A tryptophan set in a helix marked one side of the binding site on the target, a CdiI immunity protein domain-containing protein. The rest of the site mixed hydrophobic side chains with acidic ones and short stretches of loop. The binder was a 77-residue helical minibinder.

Target sequence: MGYSQQVLDMLQQAVSGQIDNFWDFSFTFNALFGEDEEFAEAWANENSEMFDALNDFELMIFLEEHDPSDKQGFIDFLTPYYEKAKQLANIERDI

Starting binder sequence: SKTLDKLFNFVKNGDYEGLAAKILSIILKHAPHVEKKQALNVLKRMVKKVQKDYNVELSDDILDEIKKKFLEKFDKQ

Nothing was measured in a laboratory: every structure was computed, and every effect was judged from the predicted interface.

In the starting model, the binder's N-terminus lay against target I61, E64 and E65, and the end of its second helix met target W23 and E64. The following loop covered target F27, while the third helix ran from target E35 toward E58. Each candidate carried a single mutation and was compared with the reference, meaning the best design up to that point. The starting design was the first reference.

The first candidate made the mutation R45->K in the binder's third helix, where the arginine had rested against target N30 and hydrogen-bonded to target N55. Predicted binding was essentially unchanged, and the mutation was not kept. The lysine bonded to the backbone of target N30 and leaned on target F57, while binder K49 gained a salt bridge to target E58 and binder T3 and M46 lost touch with target I61. One long, positive side chain had apparently stood in for another, with gains and losses that roughly cancelled.

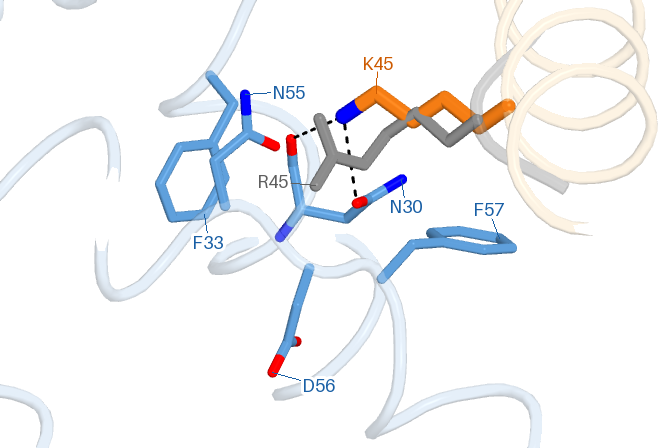
Binder R45->K is shown with the old side chain in gray, the new one in orange, and target residues, including N30, N55 and F57, in blue. Only one of the repeated predictions is pictured each time, with dashes for its possible hydrogen bonds; a bond that most other predictions lack is treated as absent in the text.

In the binder's first helix, T3->H replaced a threonine that touched target I61, E64 and E65 and hydrogen-bonded to E65 through side chain and backbone. Predicted affinity decreased, so the threonine stayed. The histidine could not be placed reliably, which left its contacts unknown. A small hydroxyl-bearing residue may simply have fitted beside the glutamate better than a ring could.

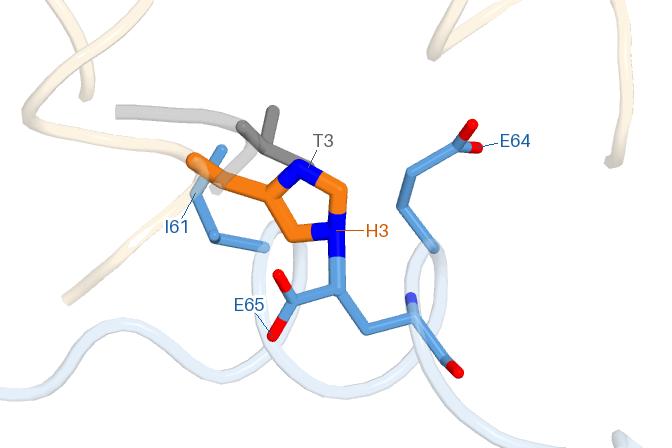
Binder T3->H is shown beside target I61, E64 and E65.

The mutation N41->H changed a third-helix asparagine that had hydrogen-bonded to the backbone of target N30 and lain against target E35. Predicted binding was greatly improved, and this candidate became the reference. The histidine preserved the backbone bond and spread its ring across target N30, G34 and E35. Farther along the helix, binder K49 gained contact with target F57 and a salt bridge to E58, although binder D53 came near the like charge of E58 and binder T3 and M46 left target I61. Glycine has no side chain and leaves the backbone exposed, so a flat ring probably covered the area around G34 well without sacrificing the hydrogen bond.

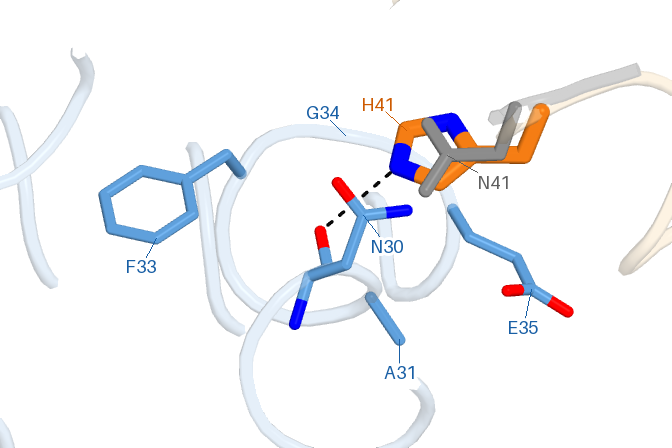
Binder N41->H is shown with target N30, G34 and E35.

At the same position, H41->Q exchanged that ring, with its backbone bond and its packing on target N30, G34 and E35, for a flexible amide. This reduced predicted binding, and H41 was retained. The glutamine still reached G34 and E35 but neither bonded to nor packed against target N30. Glutamine can donate hydrogen bonds, so the likely problem was geometry: having the chemical group does not ensure that it points at a partner.

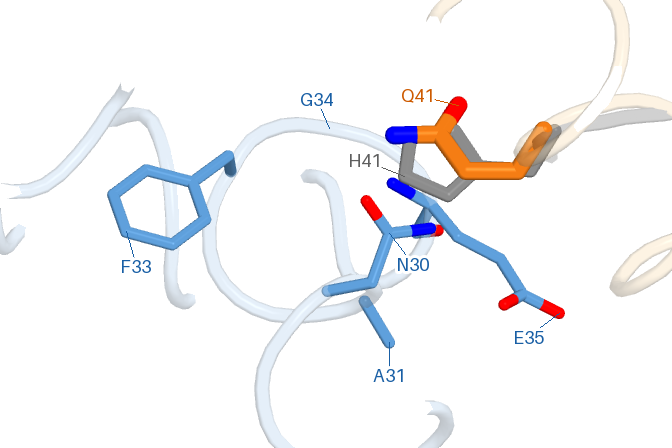
Binder H41->Q appears alongside target N30, G34 and E35.

The next candidate carried H30->N at the end of the binder's second helix. The histidine there had packed against target W23 and hydrogen-bonded to W23 and target E64. Predicted affinity stayed about level, leaving the reference as it was. The asparagine reproduced the same bonds and packing. Its amide, like a histidine ring, offers a donor and an acceptor at short reach, which plausibly suited a pocket presenting a glutamate carboxylate and a tryptophan NH.

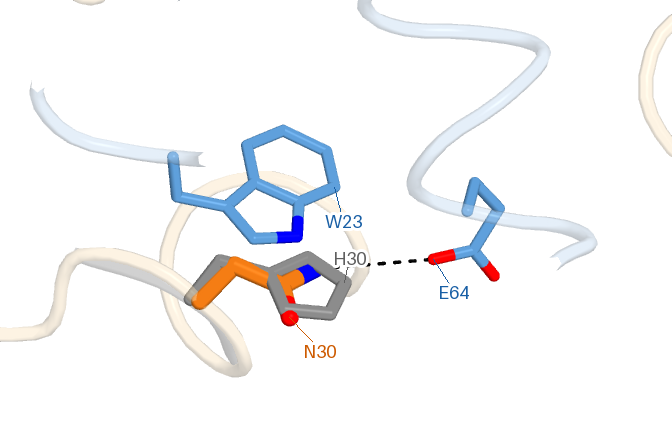
Binder H30->N is shown with target W23 and E64.

With H30->E, an acidic side chain took the place of the histidine linking target W23 and E64. Predicted binding was sharply reduced, and the candidate was dropped. The glutamate touched W23 but bonded to neither partner, and binder K29 lost its salt bridge to E64. A charged carboxylate has no hydrogen to donate, and repulsion from E64 probably added to the cost.

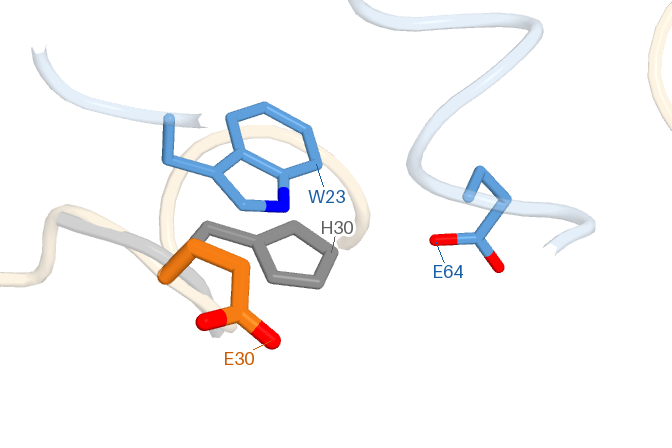
Binder H30->E is drawn next to target W23 and E64.

At the binder's N-terminus, S1->T added a methyl group to a serine that hydrogen-bonded to target E65. The result was a decrease in predicted affinity, so S1 remained. The threonine kept the bond and also touched target I61, while binder Q38 gained a backbone hydrogen bond with target E35. These contacts did not explain the decrease, a reminder that a busier interface need not be a better one.

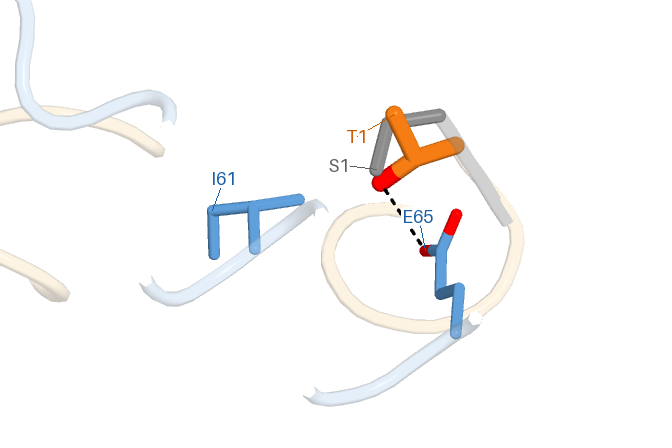
Binder S1->T is shown near target I61 and E65.

The mutation H30->K put a positive charge where the binder's histidine had bonded to target W23 and E64. Predicted affinity decreased steeply, and the reference stood. Although lysine might seem a natural partner for a glutamate, it only lay against W23, forming no salt bridge or hydrogen bond with E64. Its amine cannot accept a hydrogen bond when charged, and it sits on a long, flexible chain. Placement of polar groups seemed to matter more here than opposite charge.

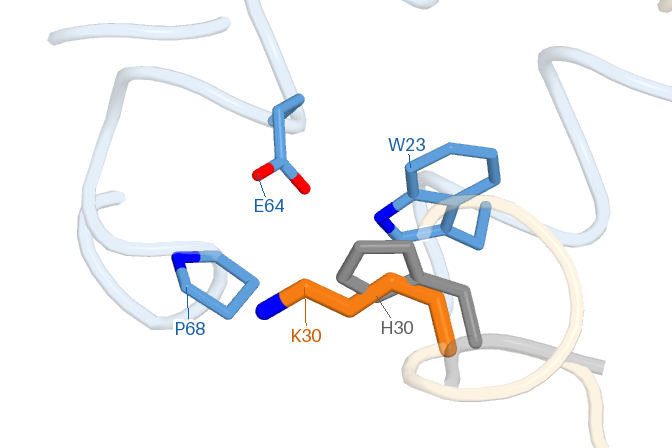
Binder H30->K is shown among target W23, E64 and P68.

Another candidate, H30->F, substituted a nonpolar ring for the polar one that contacted target W23 and E64. It was set aside after a large reduction in predicted binding. The model gave no dependable position for the phenylalanine. Its side chain could not have supplied the histidine's hydrogen bonds, which suggested that an aromatic neighbor for W23 was not enough.

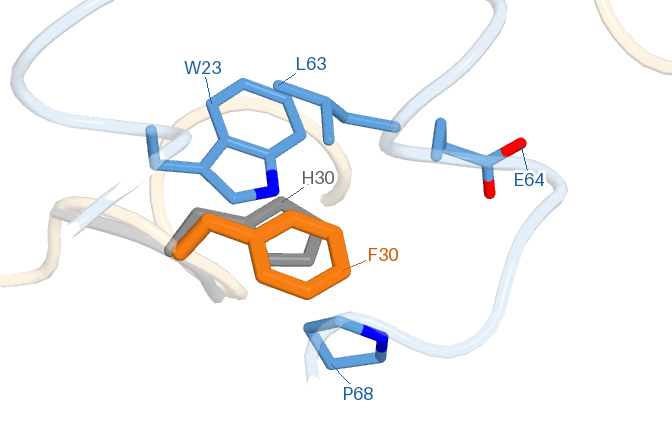
Binder H30->F appears with target W23, L63, E64 and P68.

In H30->I, the histidine bridging target W23 and E64 gave way to a branched aliphatic residue. Predicted binding was again greatly reduced, and H30 stayed. The isoleucine's placement was too uncertain for its contacts to be read, but its lack of any side-chain donor or acceptor was a likely cause.

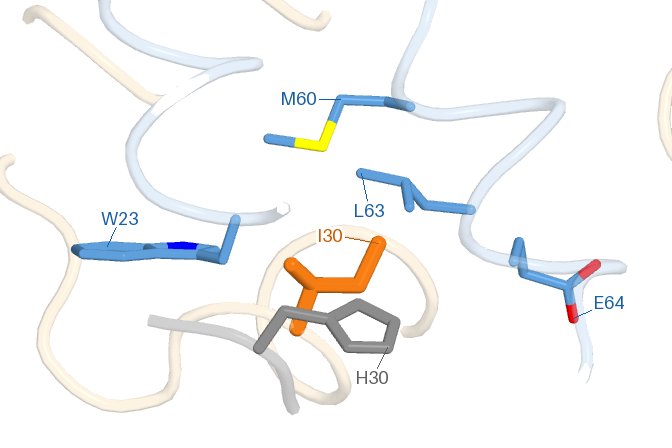
Binder H30->I is drawn with target W23, M60, L63 and E64.

Back in the binder's first helix, L4->Y enlarged a leucine that sat against target I61. Predicted affinity decreased markedly, and the leucine was kept. The tyrosine still touched I61, and binder R45 gained a hydrogen bond to the backbone of target N30, so the contacts offered no clear explanation. One possibility was that the larger, more polar side chain fitted poorly where leucine had made a simple hydrophobic pairing.

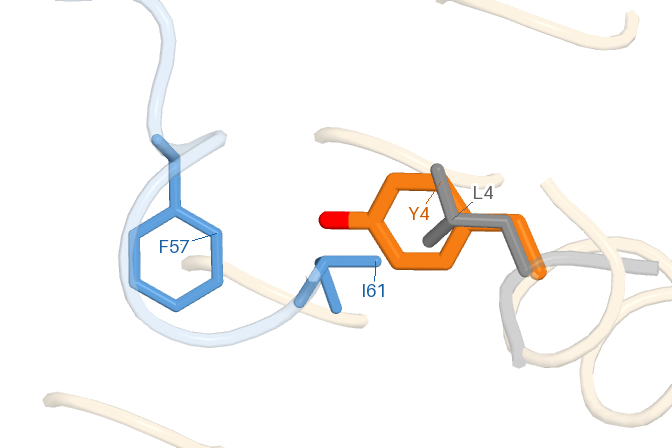
Binder L4->Y is shown beside target F57 and I61.

The mutation H30->W offered a larger ring system with its own NH in place of the histidine bonded to target W23 and E64. A large loss of predicted affinity followed, and the reference did not change. The tryptophan packed against target W23 and P68 but made no hydrogen bonds to the target. The added surface apparently could not make up for the missing polar links.

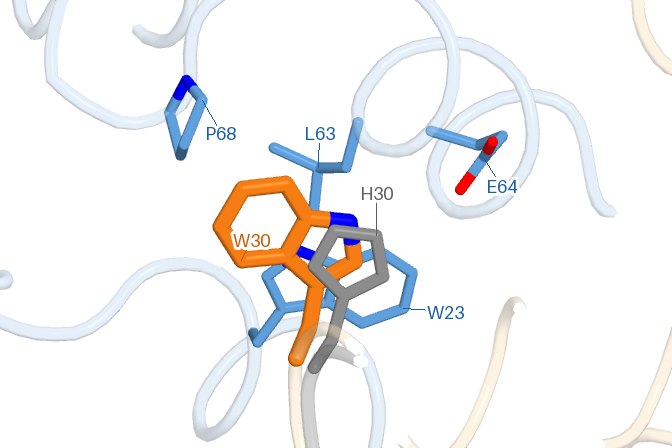
Binder H30->W is shown among target W23, L63, E64 and P68.

In the binder's third helix, H41->Y replaced the histidine that bonded to the backbone of target N30 and covered N30, G34 and E35. Predicted binding was improved, making this candidate the new reference. The tyrosine hydrogen-bonded to the backbone of target G34 as well as N30, and it packed against G34 and E35. Binder R45 gave up a hydrogen bond to target N30 and contact with target F33. The likely advantage was a rigid, flat side chain whose hydroxyl engaged more of the exposed backbone.

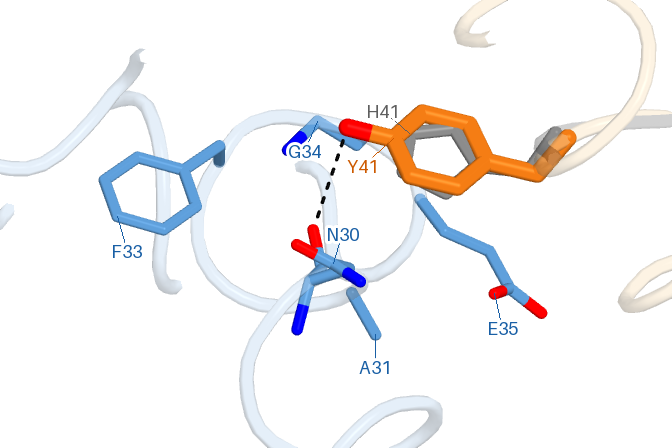
Binder H41->Y is drawn with target N30, F33, G34 and E35.

One helical turn away, K37->Y altered a binder lysine that lay against target E35. Relative to the Y41 reference, predicted binding was strongly reduced, and the mutation was discarded. The new tyrosine still touched E35, but binder R45, M46 and K49 all lost contact with target F57, with R45 turning to target N30 and E58. Removing a positive charge beside a glutamate may have hurt, as may the loss of packing around F57.

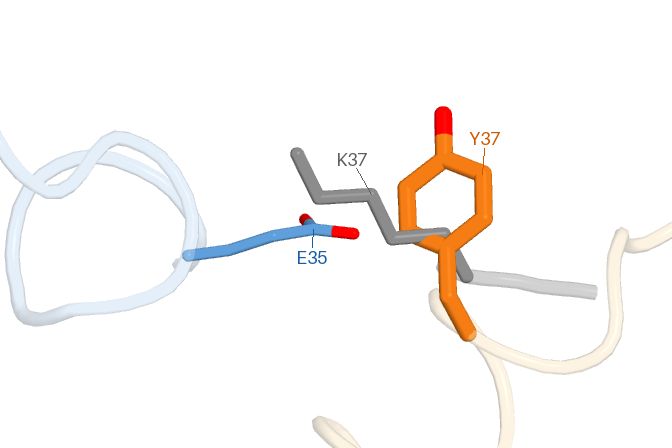
Binder K37->Y is shown next to target E35.

The mutation Y41->R brought a long, positive side chain to the spot where tyrosine had bonded to the backbone of target N30 and G34 and rested on G34 and E35. Predicted affinity decreased greatly, so Y41 was retained. No trustworthy placement emerged for the arginine. Together with the glutamine result, this suggested that the position preferred a ring with a well-placed polar group to a flexible chain, even one whose charge complemented E35.

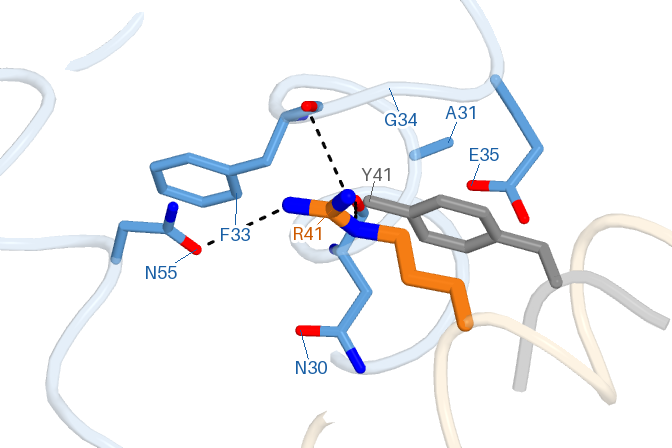
Binder Y41->R appears with target N30, G34, E35 and N55.

H30->I was then tried in the reference carrying Y41, where the histidine still packed against target W23 and bonded to W23 and E64. Predicted binding was heavily reduced, and the histidine stayed. This time the isoleucine could be placed, and it touched W23 without forming hydrogen bonds. The gain at position 41 had apparently not lessened the need for polar contacts at position 30.

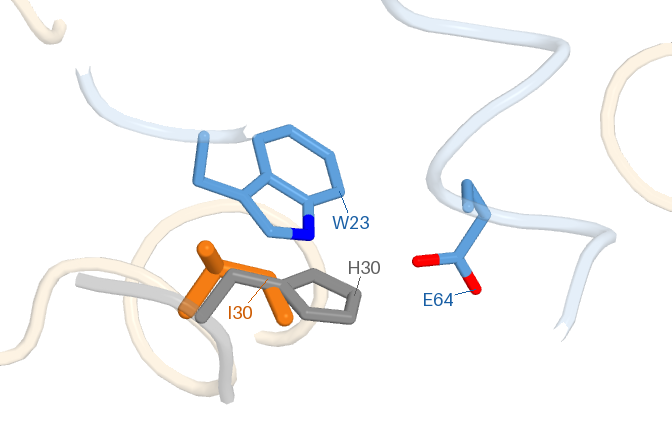
Binder H30->I is shown with target W23 and E64.

The best design overall differed from the start only by N41->Y, reached by way of histidine. Its predicted binding was greatly improved over the starting design, and its interface was modelled with confidence.

Final binder sequence: SKTLDKLFNFVKNGDYEGLAAKILSIILKHAPHVEKKQALYVLKRMVKKVQKDYNVELSDDILDEIKKKFLEKFDKQ

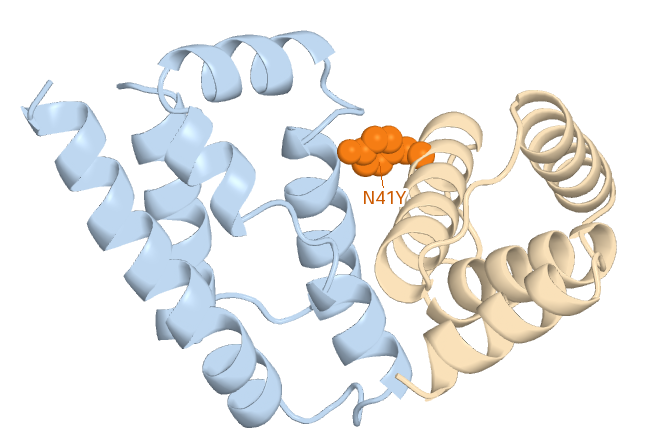
The whole final complex is shown with the target in pale blue, the binder in pale orange, and the changed side chain, binder Y41, as orange spheres.

For this target, the predictions favored precisely placed hydrogen bonds at binder positions 30 and 41. Position 41 did best with a flat, polar ring against target G34 and E35 that also bonded to the nearby backbone: tyrosine first, then histidine, with asparagine, glutamine and arginine all less favored. Position 30 called for a compact donor and acceptor linking target W23 and E64, either histidine or asparagine. Glutamate, lysine, phenylalanine, isoleucine and tryptophan each carried a large predicted cost there.

On the thinner evidence of one mutation each, the predictions also favored binder S1 and T3 beside target E65, L4 against target I61, and K37 beside target E35, while position 45 accepted arginine or lysine. The final model further placed binder A31, V34 and V42 on target F27 and binder M46 and K49 on target F57, with salt bridges from K29 to target E64 and from K49 to target E58, though none of those positions was mutated. The changes to avoid, according to the predictions, were extra bulk at the binder's N-terminus, an aromatic replacement for K37, and any exchange of a well-aimed hydrogen bond for size or charge alone.